Biochemist: The site on this Streptomyces DUF2218 domain-containing protein mixes acidic and basic side chains across strands, loops and a helix. How does an antibody Fv pair with such charges without crowding their like-charged neighbours?

The target is: MHISEARIVTERPSRYLVQLCKHFDNKGRHLTHRPRAHALPDVPTDQIHVEWTDSDGVLRLPWGQCTLRATPGSLHVRVEAEDQENLGRLQELVTTHIGRFSRRNPLRVEWQPSP

The starting Fv is: VH: EVQLQQSGPELVQPGASVKISCKTSGYTFTSQVIHWVKQSHGKSLEWIGGIIVFSESISYKQSFKDKATLTVDKSSSTAYMELNSLTSEDSAVYYCATLGFAYWGQGTLVTVSA VL: DILLTQSPAILSVSPGERVSFSCRASQSVDDKLHWFQQRINGSPRLLIEYASSLKSGIPSRFSGSGSGTDFTLTINSVESEDIADYYCQQKDGKPYTFGSGTKLEIK

This is the structural model for those sequences.
């Protein structure tokens, strides 16, 4: 099991948590059907399962999962996967979507290995 | 394989409380959301609430907010639901479910004597 | 709360027939409508997620369609093992709600 964490400094951590969770609840199914530039051989697509509150979220994805926690001034993100390739997919997915949601006021996402 | 094993049937008196357990295996417990569902005899399924295990954050259906209490014990990979102030209307089968309702416990029959 | 109305309450069909179950939501739930099977003395079994996505391990004779407020579960050719109650569920908004169910009987 490979783990990585990021702390995203923001004045609106709950807003981004809810926005991210709602996005995957609405559009995540397209992620499992989207062609990739380096297509993986016959990887079955799984359903995305998302649950959240204003302060906490869980995203279960085919490649692993992501947990979210909003605290004052910060959004904490943890990704887990069985291998490094899938961990990288999760990191990229989160980074990309946070970037899309924060284009007018860009947020910094820096991934660290878990201790 | 993901499995949810619930505690056995309960026969209780009106006004009492009961605590139902749901032990999980086959998937990381802290990565789960545990839902609880009521099914009265001859009736449909009713969502009671759900608990996000890692944070213990709970969502309740409003009608159950004063009836049910959801907890978890991370060390034993077990979720609990306590029902208080039981009446005959609480007699039902209660299920736990996880991973987007893809996996369900076997159900726990609660019978509140008349 | 979002009300799910299932019709009819009972379906009686012969083996091999095509059968359809109806679920109507009191407001749009987009595609966040899911279908479950429950055999006698059994736990609910998830068949279809997001209106039309067949779960792994579920026979291909099951399919789902619809969006918004009107949804259909279809069994292309009914088999005796399909005798069960069938429920729809919405997860567009909390509280999550289930329909009243449709019982499938084999003639």
């Amino acid at each position: 099991m490979h783990i990585s964490e990021a702390r995203i400094v923001t004045e609106r951590p709950s807003r981004y948590l809810v926005q991210l969770c709602k996005h995957f609840d609405n559009k995540g199914r397209h992620l499992t059907h989207r062609p990739r530039a380096h297509a993986l051989p016959d990887v079955p697509t799984d359903q995305i399962h998302v649950e959240w509150t204003d302060s906490d979220g869980v995203l279960r994805l085919p490649w692993g999962q992501c947990t979210l926690r909003a605290t004052p001034g910060s959004l904490h993100v943890r990704v887990e996967a069985e291998d490094q390739e899938n961990l990288g997919r999760l990191q990229e997915l989160v980074t990309t979507h946070i970037g899309r949601f924060s284009r007018r006021n860009p947020l910094r996402v820096e991934w660290q290995p878990s201790p | 394989e993901v499995q949810l094993q619930q505690s056995g049937p309960e026969l209780v008196q009106p006004g009492a409380s009961v605590k139902i357990s749901c032990k999980t295996s086959g998937y990381t417990f802290t990565s789960q959301v545990i839902h609880w569902v009521k099914q009265s005899h001859g009736k449909s399924l009713e969502w009671i609430g759900g608990i996000i295990v890692f944070s213990e954050s709970i969502s309740y259906k409003q009608s159950f907010k004063d009836k049910a209490t959801l907890t978890v014990d991370k060390s034993s990979s077990t979720a609990y639901m306590e029902l208080n102030s039981l009446t005959s209307e609480d007699s039902a089968v209660y299920y736990c479910a996880t991973l987007g309702f893809a996996y369900w416990g076997q159900g726990t029959l609660v019978t509140v004597s008349a | 709360d979002i009300l799910l109305t299932q019709s009819p309450a009972i379906l009686s069909v012969s083996p091999g027939e095509r059968v359809s179950f109806s679920c109507r939501a009191s407001q749009s739930v987009d595609d966040k409508l899911h279908w479950f099977q429950q055999r006698i003395n059994g736990s609910p079994r998830l068949l279809i997620e997001y209106a039309s996505s067949l779960k792994s391990g579920i026979p291909s004779r099951f399919s789902g369609s619809g969006s918004g407020t009107d949804f259909t579960l279809t069994i292309n050719s009914v088999e005796s093992e399909d005798i069960a109650d069938y429920y729809c569920q919405q997860k567009d908004g909390k509280p999550y709600t289930f329909g009243s169910g449709t019982k499938l009987e084999i003639k």

Structural biologist: Every structure and binding outcome here is computed, with no experiment behind it. Numbering is sequential along each chain; antibody residues carry VH or VL, and unprefixed residues are the target's. Initially, VH lies mainly against the strands and the Asp56 turn, while VL reaches the helix bearing Asp25, Asn26 and Arg29. Each design is built on, and compared with, the best so far, the incumbent.

Biochemist: What happens with VH F54Q plus VL D31E, Y50T and K91L?

Structural biologist: The design ranks far worse, with no reliable pose. In the incumbent, VH Phe54 rests on Asp56, Val58 and Thr67, VL Asp31 and Tyr50 both engage Arg29, and VL Lys91 has no stable contact. Losing two aromatic rings may matter, but no single mutation can be blamed.

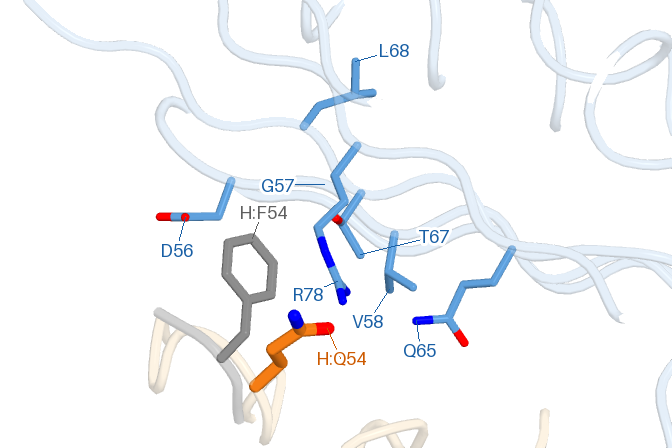
VH F54Q near Asp56, Val58 and Thr67, with the old side chain gray, the new one orange and target residues blue. Each close-up shows one of several predicted models, with close polar atoms joined by dashes; the text counts only contacts that most of the models share.

Biochemist: And VL K32N with K94L?

Structural biologist: The predicted effect is strongly negative, and the placement becomes uncertain. VL Lys32 normally forms a salt bridge with Asp25 and a hydrogen bond to Asn26, while VL Lys94 bonds to the Trp52 backbone. Both positive charges disappear together, so their contributions cannot be separated.

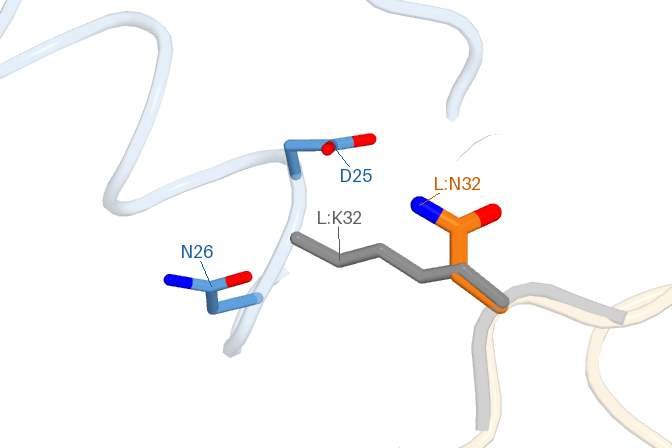
VL K32N beside Asp25 and Asn26, overlaid on the incumbent's pose.

Biochemist: What about VH F54R alone, in CDR-H2?

Structural biologist: It underperforms badly in silico. Arginine gives up the ring's packing on Asp56, Val58 and Thr67 and forms a salt bridge with Glu80, but lies against the like-charged Arg78. The ion pair apparently cannot repay the lost packing and likely repulsion.

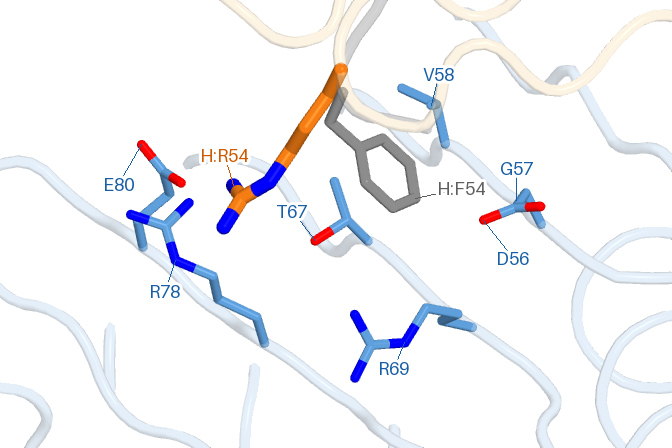
VH F54R with Val58, Thr67, Arg78 and Glu80.

Biochemist: How does VL D31N, in CDR-L1, fare?

Structural biologist: It is predicted to be tolerated, ranking about level, and the incumbent stays. Neutral asparagine loses the salt bridge to Arg29, and some packing elsewhere fades too. That ion pair seems dispensable.

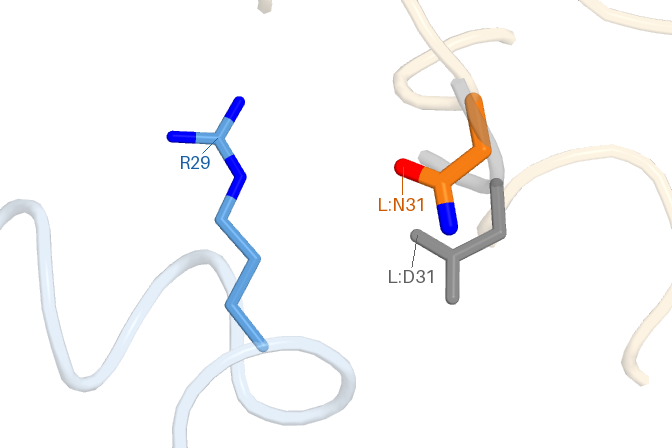
VL D31N beside Arg29.

Biochemist: Suppose VH G100A is paired with VL K32Y.

Structural biologist: That is predicted to impair binding severely, and no dependable pose emerges. VH Gly100 only grazed His49, whereas tyrosine at VL 32 cannot reproduce lysine's ion pair with Asp25. I suspect the lost charge, though the alanine could contribute.

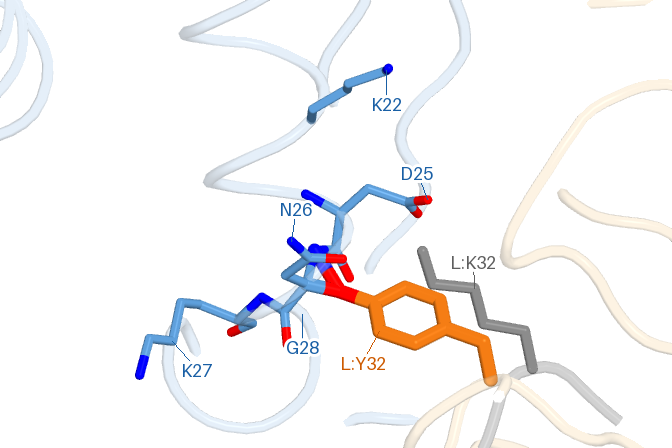
VL K32Y near Asp25 and Asn26.

Biochemist: What does VL Y50G do in CDR-L2?

Structural biologist: The predicted effect is neutral, and the incumbent remains. Tyrosine lay against Arg29 and hydrogen-bonded to the Ile48 backbone; glycine hardly reaches Arg29. VL Lys32 also loses its salt bridge, while VH Leu99 trades Arg60 for His49. That rearrangement may compensate, so the ring appears replaceable.

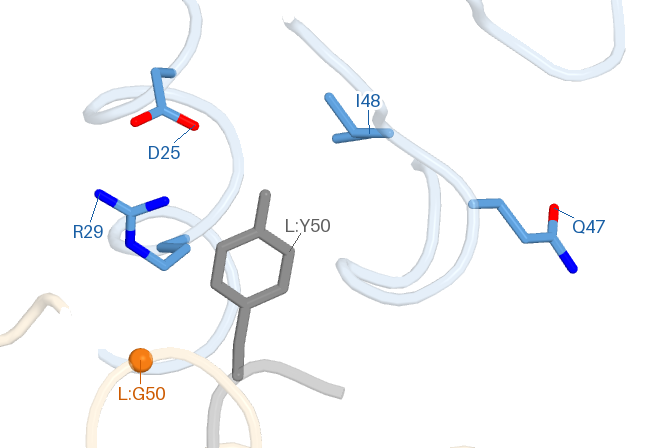
VL Y50G with Arg29 and Ile48.

Biochemist: How about VH F54L and S55T with VL E49N and Y96K?

Structural biologist: This design ranks much worse, and the pose moves. VH Leu54 and Thr55 only skim the surface that phenylalanine and serine held around Asp56. The hydrogen bonds from framework VL Glu49 to His49 and from VL Tyr96 to Glu51 both vanish. The damage could come from any of these losses.

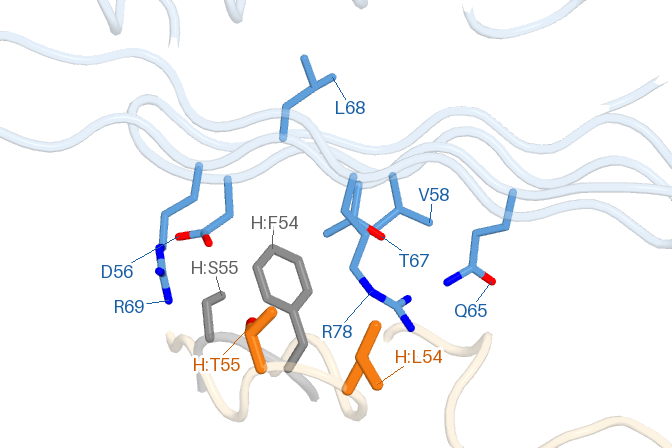
VH F54L and S55T near Asp56, Val58 and Thr67.

Biochemist: And VL Y50R?

Structural biologist: It outperforms the incumbent in silico and replaces it. Arginine exchanges tyrosine's contacts with Arg29 and Ile48 for a salt bridge to Asp25 and a hydrogen bond to that residue's backbone. Since removing the ring was neutral, the gain plausibly comes from this second positive group at Asp25, alongside VL Lys32.

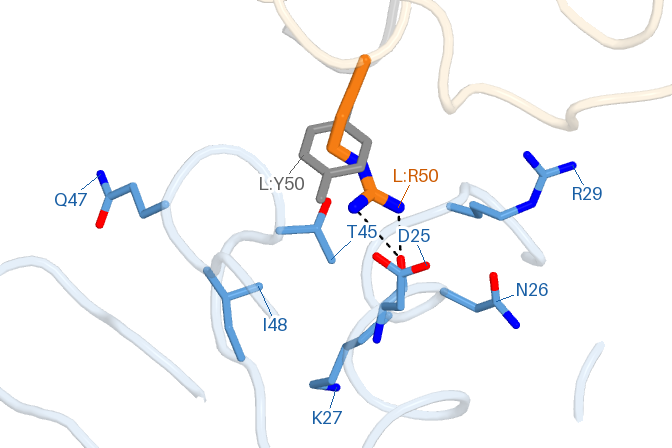
VL Y50R with Asp25, Arg29 and Ile48.

Biochemist: What is the outcome for VH S57P, in CDR-H2?

Structural biologist: It is predicted to be damaging. Proline still touches Asp56 but has no hydroxyl to keep serine's hydrogen bond to Thr53. VH Phe54 also leaves Val58 and Thr67, suggesting that the constrained backbone unsettles the loop.

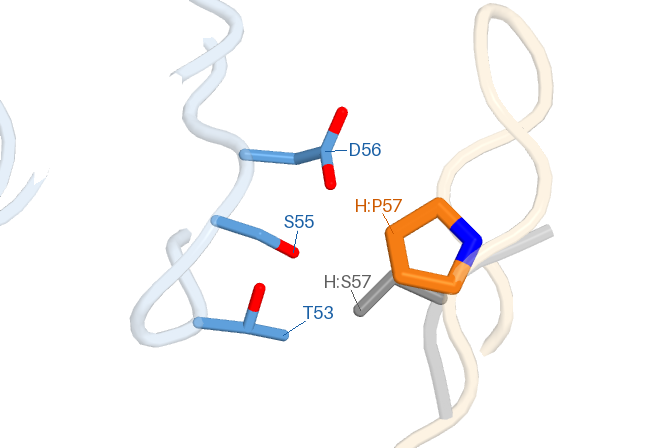
VH S57P beside Thr53, Ser55 and Asp56.

Biochemist: How does VL K32R compare?

Structural biologist: It ranks worse. Arginine keeps the salt bridge to Asp25 and the hydrogen bond to Asn26, but loses lysine's packing against Asp25. Charge alone seems insufficient; the broader guanidinium group may fit less snugly.

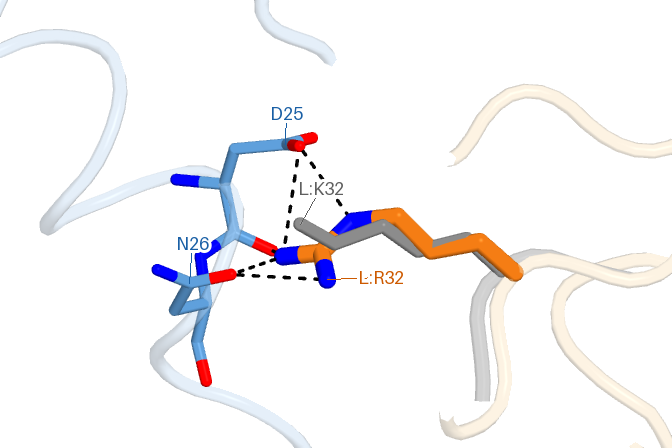
VL K32R beside Asp25 and Asn26.

Biochemist: And VH S57R?

Structural biologist: The predicted effect is negative. Arginine pairs with Asp56, bonds to Ser55 and lies against Thr53, but loses serine's hydrogen bond to Thr53, and VL Lys32 no longer packs on Asp25. The contacts do not clearly explain the result, although proline lost that same Thr53 bond.

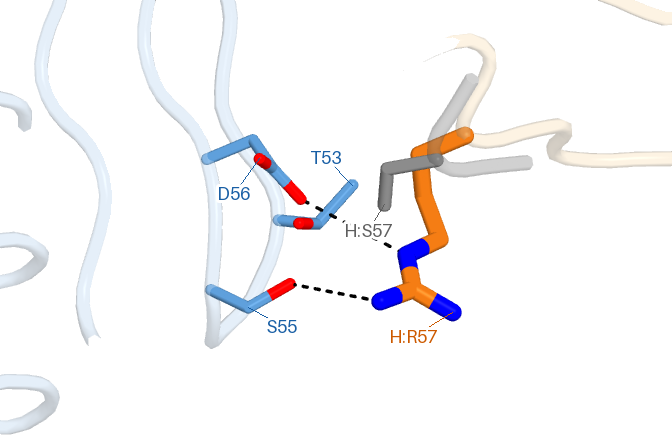
VH S57R with Thr53, Ser55 and Asp56.

Biochemist: What if VH S57R joins VL D30G, K32R and K94L?

Structural biologist: The design underperforms by a wide margin, without a trustworthy pose. Each arginine was already unfavorable alone, and leucine lacks the amine with which VL Lys94 could bond to the Trp52 backbone. VL Asp30 had no lasting contact, though glycine might loosen its loop. The costs may accumulate.

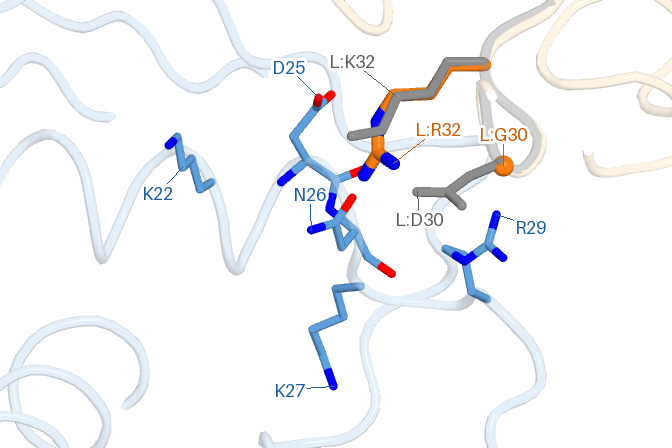
VL K32R and D30G near Asp25, Asn26 and Arg29, overlaid on the incumbent's pose.

Biochemist: What comes of VH S31K and G100H with VL S53I and K55T?

Structural biologist: The set is predicted to improve binding and becomes the incumbent. VH Lys31 swaps serine's hydrogen bond to Gln65 for packing there and a salt bridge to Glu80. VH His100 rests against His49 and bonds to Arg60, where glycine made only glancing contacts. VL Ile53 covers Thr45 and Asp46, where serine just brushed Asp46, and VL 55 has no steady contact either way. Longer side chains seem to reach unused surface, but none can claim individual credit.

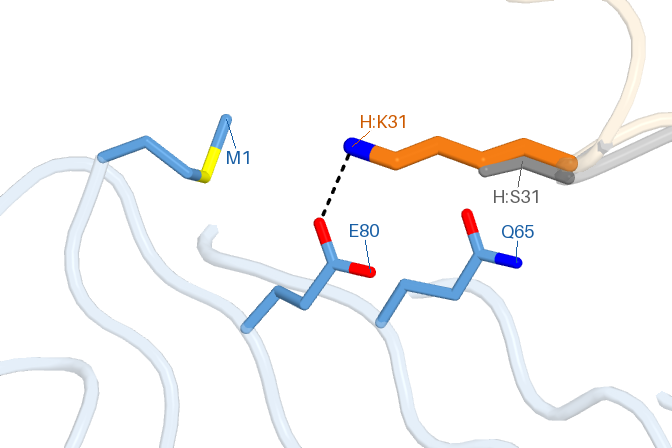
VH S31K with Met1, Gln65 and Glu80.

Biochemist: And VH H35Q with VL D31L?

Structural biologist: This pair ranks better and is carried forward. Glutamine preserves histidine's hydrogen bond to Glu51. Leucine drops the salt bridge to Arg29 but still lies against it, consistent with the neutral asparagine result. VH His100 loses its Arg60 bond, while VH Val33, Ile52 and Leu99 gain packing on Val58, Glu51 and His49, respectively. A closer fit may explain the gain, and either mutation could be responsible.

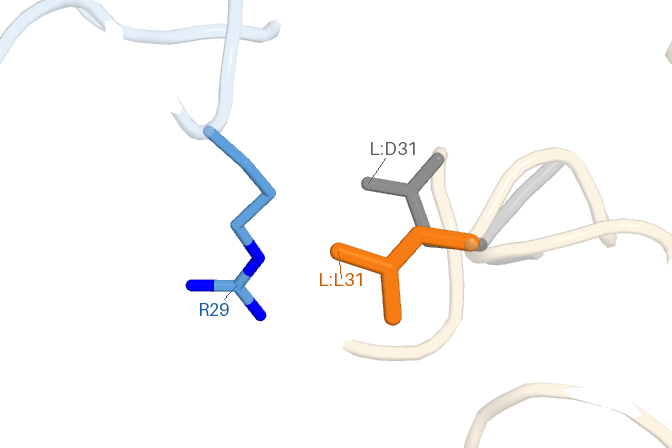
VL D31L beside Arg29.

Biochemist: What about VH V33Y with H100F?

Structural biologist: They are predicted to be highly damaging. VH Tyr33 keeps valine's contact with Glu51 but loses Val58. VH Phe100 extends beyond His49 to Val50 and Arg60, yet VH Leu99 leaves His49, and VL Arg50 and Ile53 leave Thr45. Together, the larger rings may prop the interface open.

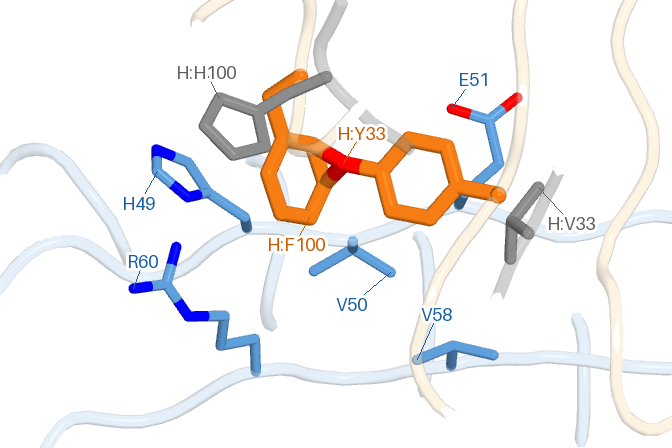
VH H100F and V33Y with His49, Val50, Glu51, Val58 and Arg60.

Biochemist: How does VH I52Q, in CDR-H2, turn out?

Structural biologist: It ranks far worse, and the complex cannot be modelled with confidence. Isoleucine sat against Glu51, Trp52 and Asp56. Flexible, polar glutamine presumably cannot replace that compact hydrophobic support, even among acidic neighbours.

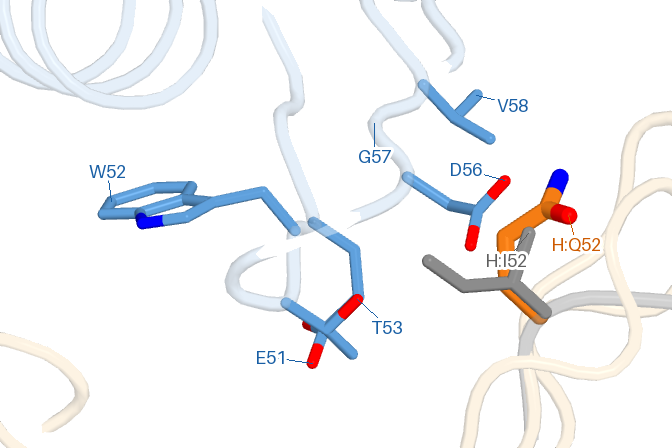
VH I52Q near Glu51, Trp52 and Asp56, overlaid on the incumbent's pose.

Biochemist: And VH S55D?

Structural biologist: It is predicted to impair binding. Serine hydrogen-bonded to Asp56; aspartate puts a negative charge beside it instead. VH Val33 and Phe54 lose Val58, and VH Phe54 also loses Thr67, as though repulsion displaces the loop.

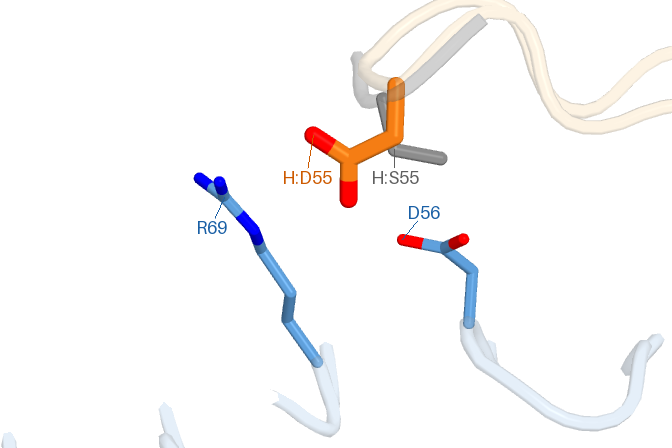
VH S55D with Asp56 and Arg69.

Biochemist: Which design is best overall?

Structural biologist: The one carrying VH S31K, H35Q and G100H with VL D31L, Y50R, S53I and K55T. It ranks far better than the start, with a confidently predicted interface.

Its sequence is: VH: EVQLQQSGPELVQPGASVKISCKTSGYTFTKQVIQWVKQSHGKSLEWIGGIIVFSESISYKQSFKDKATLTVDKSSSTAYMELNSLTSEDSAVYYCATLHFAYWGQGTLVTVSA VL: DILLTQSPAILSVSPGERVSFSCRASQSVDLKLHWFQQRINGSPRLLIERASILTSGIPSRFSGSGSGTDFTLTINSVESEDIADYYCQQKDGKPYTFGSGTKLEIK

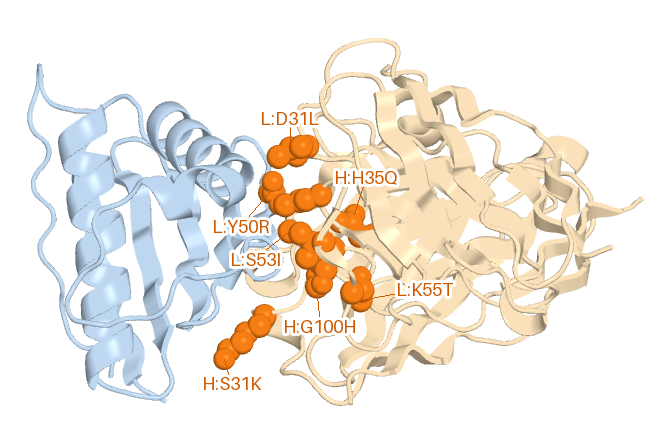
The final complex, with the target pale blue, the Fv pale orange and side chains that differ from the start as orange spheres.

Biochemist: So what does this target want from a binder?

Structural biologist: The predictions favor lysine at VL 32 and arginine at VL 50 around Asp25, and hydrophobic packing from VH Ile52 near Trp52 and VH Phe54 on Val58 and Thr67. Small hydroxyl side chains at VH 55 and 57 suit Asp56 and Thr53. Glu51 takes polar contacts from VH Gln35, VL Tyr96 and VL Lys94, while Arg29 does not seem to need an acidic partner. VH Lys31 at Glu80, VH His100 at His49 and VL Ile53 at Thr45 are supported only as a group.

The predictions disfavor an acid at VH 55, glutamine at VH 52, proline at VH 57, and larger rings at VH 33 and 100 together. They also argue against arginine at VH 54, VH 57 or VL 32: each forms a salt bridge, yet each gives up an existing contact and ranks worse.